The surface covered by the binder was a largely hydrophobic patch formed by helices and an adjoining cysteine-containing loop, with some polar and acidic residues alongside. It belonged to a NIF system FeS cluster assembly NifU C-terminal domain-containing protein from Actinomycetes, and the binder was a 120-residue nanobody (VHH).

Target sequence: MSAATDGPVIDQALSSFSDMMAADGYVLSWTPAEAESIVVRIDATPEACADCLVPAPVMQAIMTQALAETPYSVDHVVLPSEAAHG

Starting nanobody: QWQLVESGGGLVQAGGSLRLSCTASGFTSTIIMMGWYRQTAGNEREWVALIVLGEPPVYADSVKGRFTISRDNAKNTVYLQMNSLKPEDTAVYYCTALAPSRTGIYDFYWGQGTPVTVSS

This is the structural model for those sequences.
Amino acid sequence: MSAATDGPVIDQALSSFSDMMAADGYVLSWTPAEAESIVVRIDATPEACADCLVPAPVMQAIMTQALAETPYSVDHVVLPSEAAHG
Amino acid sequence: QWQLVESGGGLVQAGGSLRLSCTASGFTSTIIMMGWYRQTAGNEREWVALIVLGEPPVYADSVKGRFTISRDNAKNTVYLQMNSLKPEDTAVYYCTALAPSRTGIYDFYWGQGTPVTVSS
């Protein structure tokens, strides 16, 4: 009964948002949290545009909308660490 | 050719109120988020209040309970009602919109900014 997380479905659903983040210098990745939840991580590169980064609740709302046609949801978003460097 | 036209800024005494508005036009795709950022001298822009289509508004902790954002989807207009203003609210306020570009990548679009000065 238990199915593995369908990574390609999640990747496809988040692709436009992921590309937007990459254009602004942020890398999006995700990990499973529970059966149908994911934790999304946003990491800054040295080229990151600080004034382009929306708040975590807004990112979560955007990604929830992007995943609406899938069974998956966003548990929470992990913001860039202050220790992250270029 | 897109536009974001802001209005409503100015000078106000502490404890007073202002209402900002921003009208979007010329966008060929659905605007999925509108809202407001602000910037003080020497600092990065910070978000203030944002509305994602179909979602409740979100507010920065520093403005919760004092500011209210609303959106008129028929007019592509967002409003920011700013009550109980403090000198710390002094900034240039920028309207922002999030929409897909021609390539399908979501981009932020920015107004020219409207200055707000709150005198003590």

All structures were generated by modelling, and all effects on binding were predicted from them rather than measured. Residues are numbered sequentially along each chain, not by an antibody scheme. Each variant was made from, and compared with, the best design so far, initially the starting nanobody, which could not be placed reliably on the target.

As the models had it, P100→I/T103→L, both in CDR3, was a gain for binding. The nanobody now took up a defined position, although neither I100 nor L103 touched the target consistently. Direct contacts therefore did not explain the gain; a change in loop shape, perhaps from losing the constrained proline, was one possibility. Both changes were carried forward.

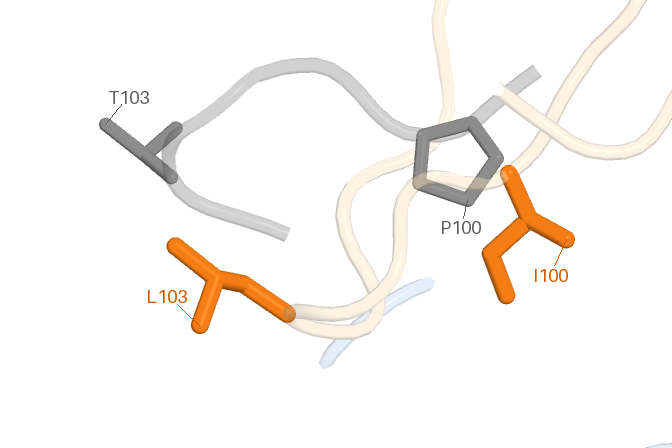
P100→I/T103→L, with old side chains in gray and new ones in orange; target residues, blue in the close-ups, are here too distant to be drawn. Only one of the repeated predictions is pictured each time, with dashes for its possible hydrogen bonds; only those that persist from model to model count as bonds in the text.

The predicted affinity of the I100→V/Y106→F variant seemed about the same as that of the best design so far. Neither side chain at position 100 made a lasting contact. Further along CDR3, Y106 had rested against target S16, F17, M20 and I62, whereas F106 met M20, I62 and A66 and hydrogen-bonded to S16 through its backbone. Binder I32 also reached target Q65. The tyrosine hydroxyl appeared dispensable on this mostly nonpolar patch, but neither change was kept.

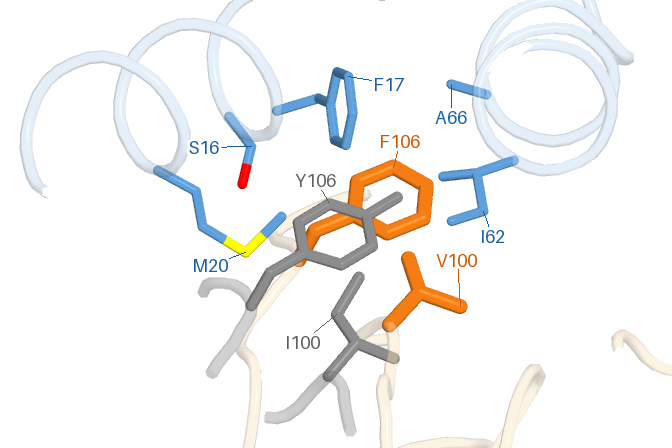
I100→V/Y106→F beside target S16, F17, M20, I62 and A66.

The modelled grip of the M33→Y/V52→F variant on the target loosened sharply. Binder M33 in CDR1 had only grazed target V58, and V52 in CDR2 had lain against target A61. With aromatic rings at both positions, no reliable complex emerged. The added bulk may have prevented a close approach to the helix, although neither change was tested alone.

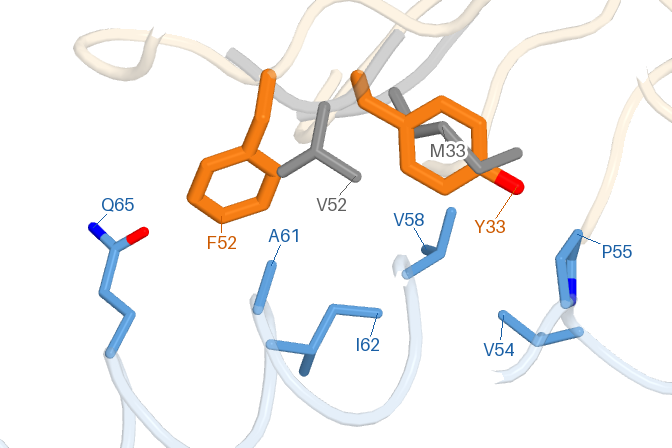
M33→Y/V52→F near target V58, A61 and neighbouring residues.

Judged from the predictions, I32→F/L50→W was a large loss for binding. I32 in CDR1 had contacted target I62, and L50 in CDR2 had contacted target P55 and V58. The variant could not be positioned with confidence. Since both replacements were hydrophobic, size or shape was the likelier difficulty.

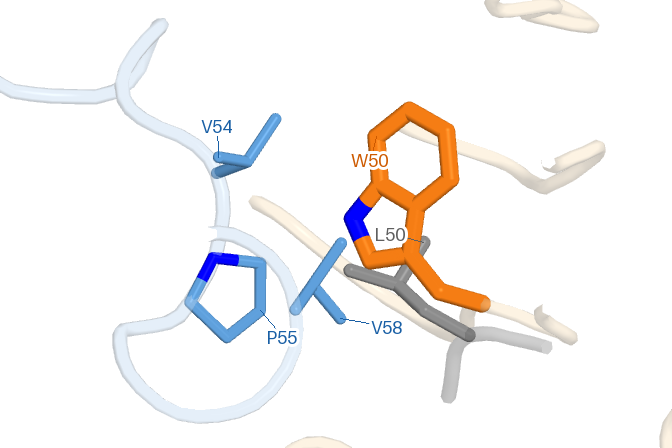
L50→W beside target V54, P55 and V58.

Compared with the best design so far, the L98→E/Y106→T variant appeared to have much lower computed affinity. The CDR3 residues L98 and Y106 had both covered target M20 and I62, with Y106 extending to S16 and F17, and their replacement left no dependable binding mode. Burying a carboxylate against nonpolar groups is costly, and threonine offers far less surface than tyrosine; either could have been responsible.

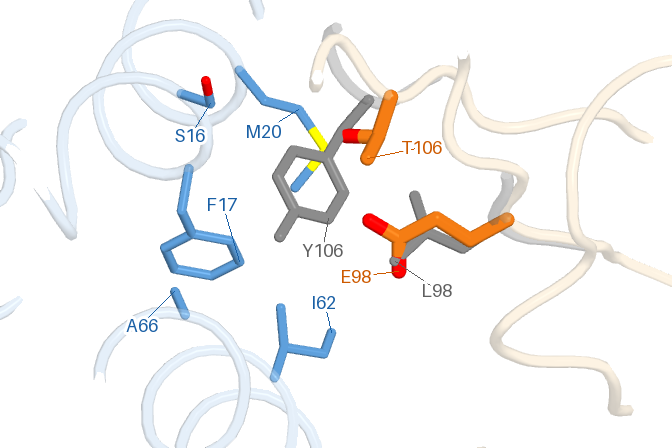
L98→E/Y106→T in superposed designs, with target S16, F17, M20, I62 and A66.

The predicted grip of the L98→I/Y106→L variant tightened. I98 preserved the contacts of L98 with target M20 and I62. L106 retained those of tyrosine with target F17 and I62, no longer leaned on S16 or M20, and formed a backbone hydrogen bond to S16. Elsewhere, binder I32 met target Q65, framework Y37 bonded to the backbone of target C52, and framework E44 touched target C49, while binder L50, L53 and F108 lost contacts with target P55, Q65 and V54, respectively. The new aliphatic pair may have let the whole binding face settle better, and both changes were retained.

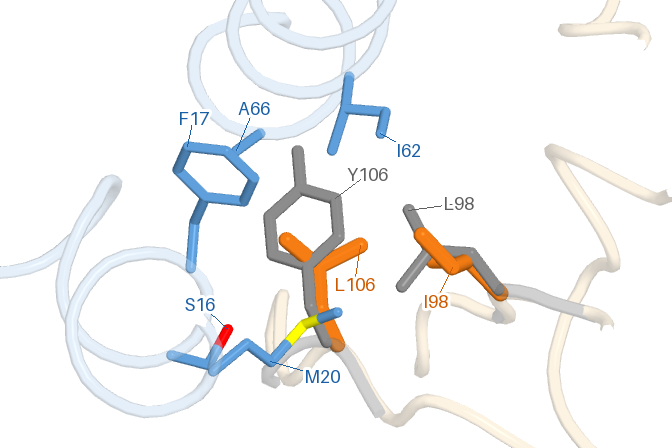
L98→I/Y106→L in superposed designs, with target S16, F17, M20, I62 and A66.

By the models' account, I100→H was a large loss for binding. I100 had only brushed target Q65 and A66, whereas histidine hydrogen-bonded to the Q65 backbone. Other CDR3 residues gained contacts too, but binder I32 left target I62, and framework Y37 and W47 lost their hydrogen bonds to the backbone of target C52 and D51. Closer engagement of CDR3 apparently came at the expense of more valuable interactions.

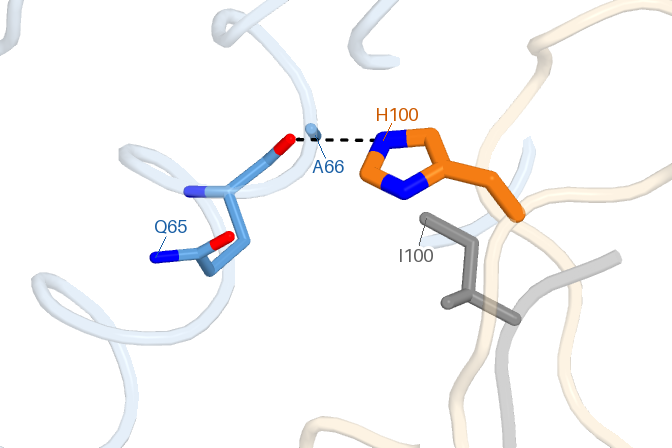
I100→H beside target Q65 and A66.

Seemingly, the I32→Y variant's predicted affinity was lower than that of the best design so far. Tyrosine kept the isoleucine's contacts with target I62 and Q65 and added F17, but the nanobody shifted. Binder M33 and L50 gained nonpolar contacts, while E44 left target C49 and replaced binder E46 beside the similarly charged target D51. The ring probably fitted only by moving the binder into a less favorable position.

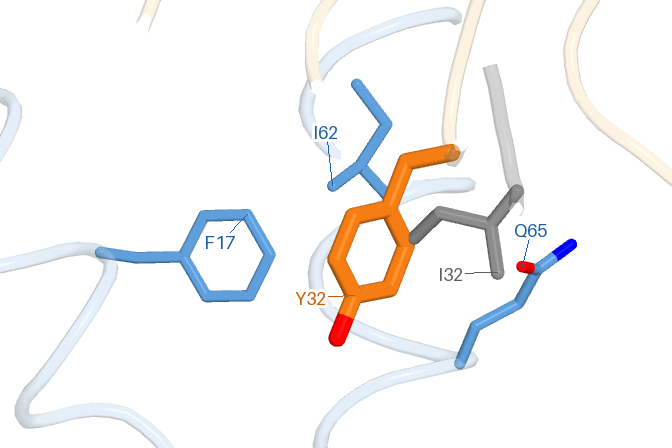
I32→Y beside target F17, I62 and Q65.

The computed grip of the G104→E/L106→Y variant loosened. In CDR3, G104 had scarcely reached target S16, and E104 bonded to it through the backbone. The restored Y106 again covered target S16, F17, M20 and I62 but lacked the backbone bond made by leucine. Binder M33 and R45 found new contacts, whereas Y37 lost its bond to target C52 and E44 left target C49. The result was consistent with a preference for leucine at 106, though the added charge may also have contributed.

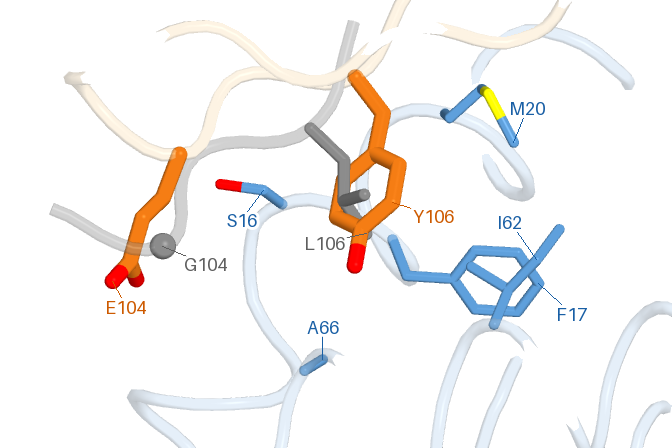
G104→E/L106→Y beside target S16, F17, M20, I62 and A66.

On the computed evidence, I32→H/G104→Q was a large loss for binding. H32 still touched target Q65 but gave up the isoleucine's contact with target I62. Q104 made a backbone hydrogen bond to target S16, which glycine had only skimmed. That bond may have been poor compensation for lost nonpolar packing, or the loop may have needed the flexibility of glycine.

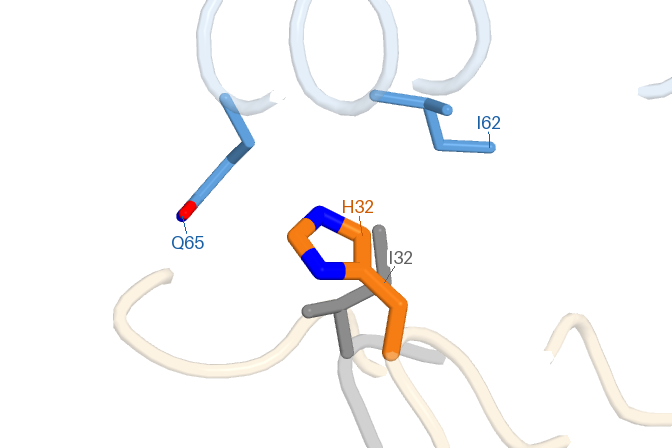
I32→H beside target I62 and Q65.

The modelled affinity of the F108→N variant appeared far higher than that of the best design so far. F108 in CDR3 had pressed against target M20, whereas asparagine hardly touched it, so the contacts did not account for the gain. A smaller, polar residue may have eased crowding or favored a better loop conformation. The change was carried forward.

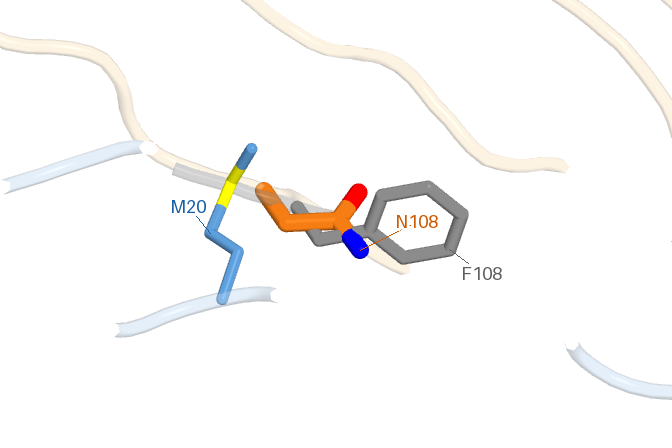
F108→N beside target M20.

The predicted grip of the I32→Y/V58→L variant slackened greatly. Y32 contacted target I62 and Q65, as isoleucine had. In CDR2, binder V58 had touched both P55 and V58 of the target, but leucine reached only P55. The nanobody moved, gaining contacts through M33 and L50 while separating Y37 from target C52 and bringing E44 from target C49 toward the acidic D51. The resemblance to I32→Y alone suggested that tyrosine contributed to the displacement.

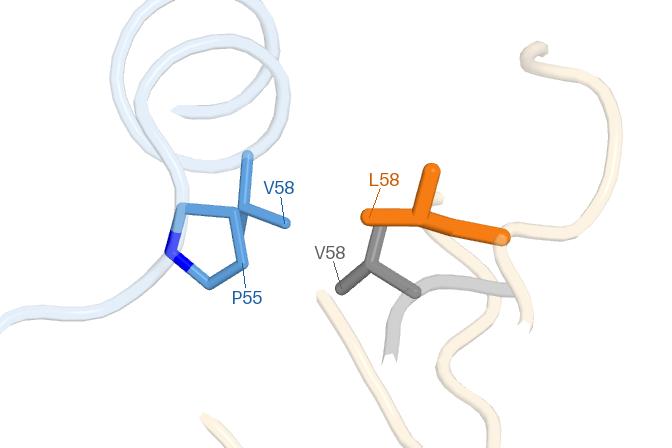
Binder V58→L beside target P55 and V58.

As modelled, I32→Y/L50→I was a large loss for binding. Binder I32 had lain against target I62 and Q65, and L50 against target V54 and V58, but the variant had no trustworthy placement. Tyrosine at 32 had already been unfavorable alone, and branching nearer the backbone at 50 may have compounded the poor fit.

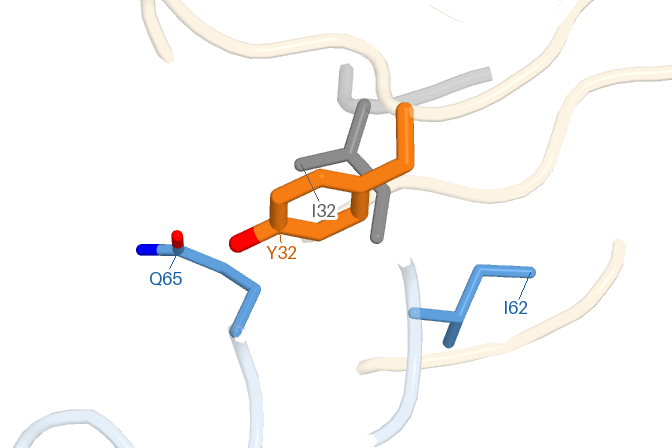
I32→Y shown with target I62 and Q65.

Relative to the best design so far, the V58→I/N108→Y variant's predicted affinity seemed much lower. Binder I58 kept target P55 but exchanged target V58 for P57, and Y108 lay against target M20, which asparagine had merely grazed. Although binder L106 gained packing with target S16, W47 lost its backbone pairing with target D51, and E55 and I100 parted from target A61 and Q65. An aromatic ring at 108 again looked unfavorable, though its effect could not be separated from that of I58.

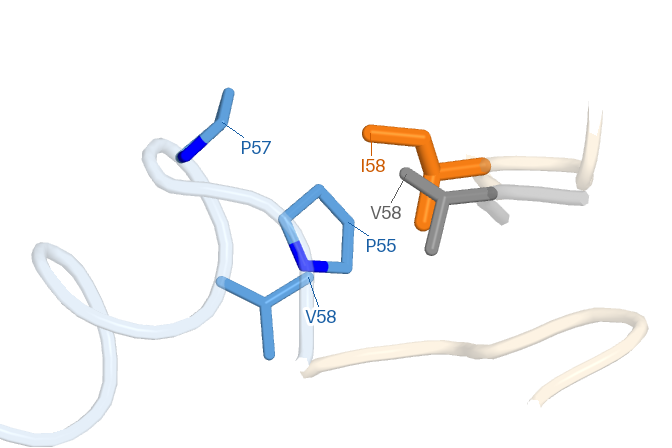
Binder V58→I beside target P55, P57 and V58.

The modelled grip of the I100→R/L106→F variant loosened markedly. Arginine replaced the packing of I100 against target Q65 with a hydrogen bond to its backbone. F106 kept the bond to target S16 but lost leucine's contacts with F17, M20 and I62. Packing of binder Y37 against target C52, and of E55 against target A61, also disappeared. Disengagement from the hydrophobic patch plausibly outweighed the new polar contact.

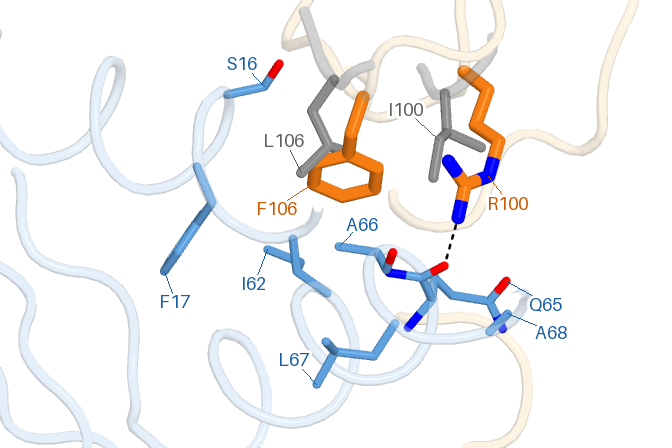
I100→R/L106→F near target S16, F17, I62, Q65 and A66.

According to the predictions, V58→Y/N108→D was a gain for binding. Binder Y58 kept valine's contacts with target P55 and V58 and extended to P57, while D108 sat more firmly against target M20 than asparagine had. Binder E55 lost target A61, and L106 lost target M20. Aromatic rings often stack well against prolines, which offered one explanation, but the aspartate could equally have helped. Both changes were kept.

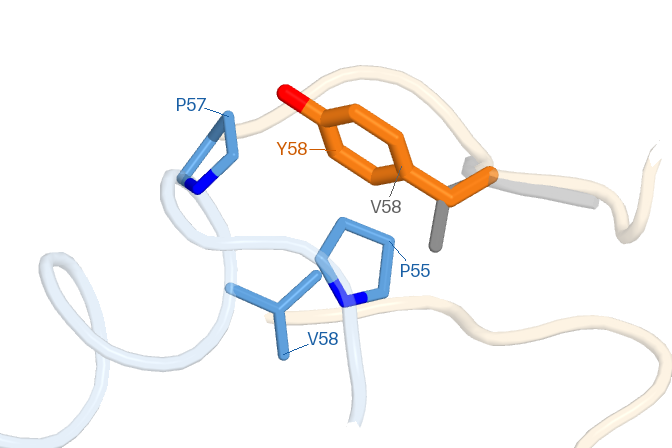
Binder V58→Y beside target P55, P57 and V58.

The computed affinity of the I100→Y/D107→N variant appeared far below that of the best design so far. Y100 traded packing against target Q65 for a hydrogen bond to the backbone of target A66, and CDR3 position 107 remained only marginally in touch with target M20. Binder L106 regained M20 but left target I62. As with histidine and arginine, a bond from position 100 accompanied lost packing elsewhere, although removing the charge at 107 may also have mattered.

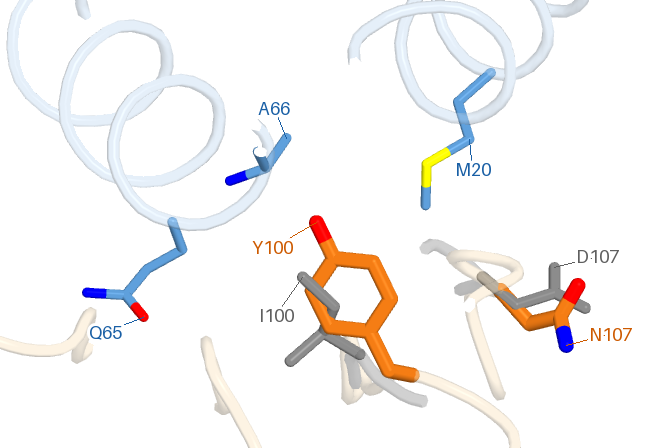
I100→Y/D107→N beside target M20, Q65 and A66.

The best design overall carried V58→Y/L98→I/P100→I/T103→L/Y106→L/F108→D. Its interface was modelled with confidence, and it was predicted to bind far better than the starting nanobody.

Final sequence: QWQLVESGGGLVQAGGSLRLSCTASGFTSTIIMMGWYRQTAGNEREWVALIVLGEPPYYADSVKGRFTISRDNAKNTVYLQMNSLKPEDTAVYYCTAIAISRLGILDDYWGQGTPVTVSS

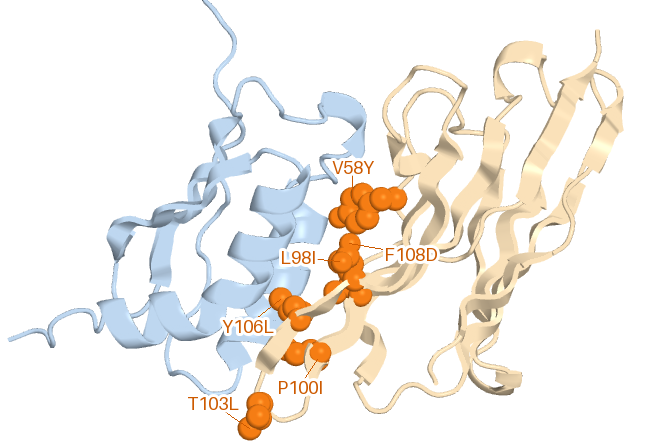
The final complex, with the target in pale blue, the binder in pale orange and side chains that differ from the start as orange spheres.

Taken together, the predictions favored aliphatic side chains against the target's helices: binder I32 on I62 and Q65, I98 on M20, and L106 on F17 and I62, with its backbone bonded to S16. In CDR2, they favored L50 and V52 over target V54, V58 and A61, and a tyrosine at 58 beside target P55 and P57, although that tyrosine was tested only together with D108. The framework carried the rest of the interface, with Y37 and W47 hydrogen-bonding to the backbone of target D51 to L53 and R45 forming a salt bridge with target D24. Binder position 108 fared best with a small polar or acidic residue, and position 100 with a branched aliphatic one.

The predictions disfavored rings at binder position 32, aromatic residues at 108 and large hydrogen-bonding residues at 100. On the weaker evidence of paired changes, they also disfavored aromatic bulk at 33, 50 or 52, a charge at 98 combined with threonine at 106, and replacement of G104. New contacts generally did not pay when they came with the loss of packing on target I62 or of the framework's hydrogen bonds to the target backbone.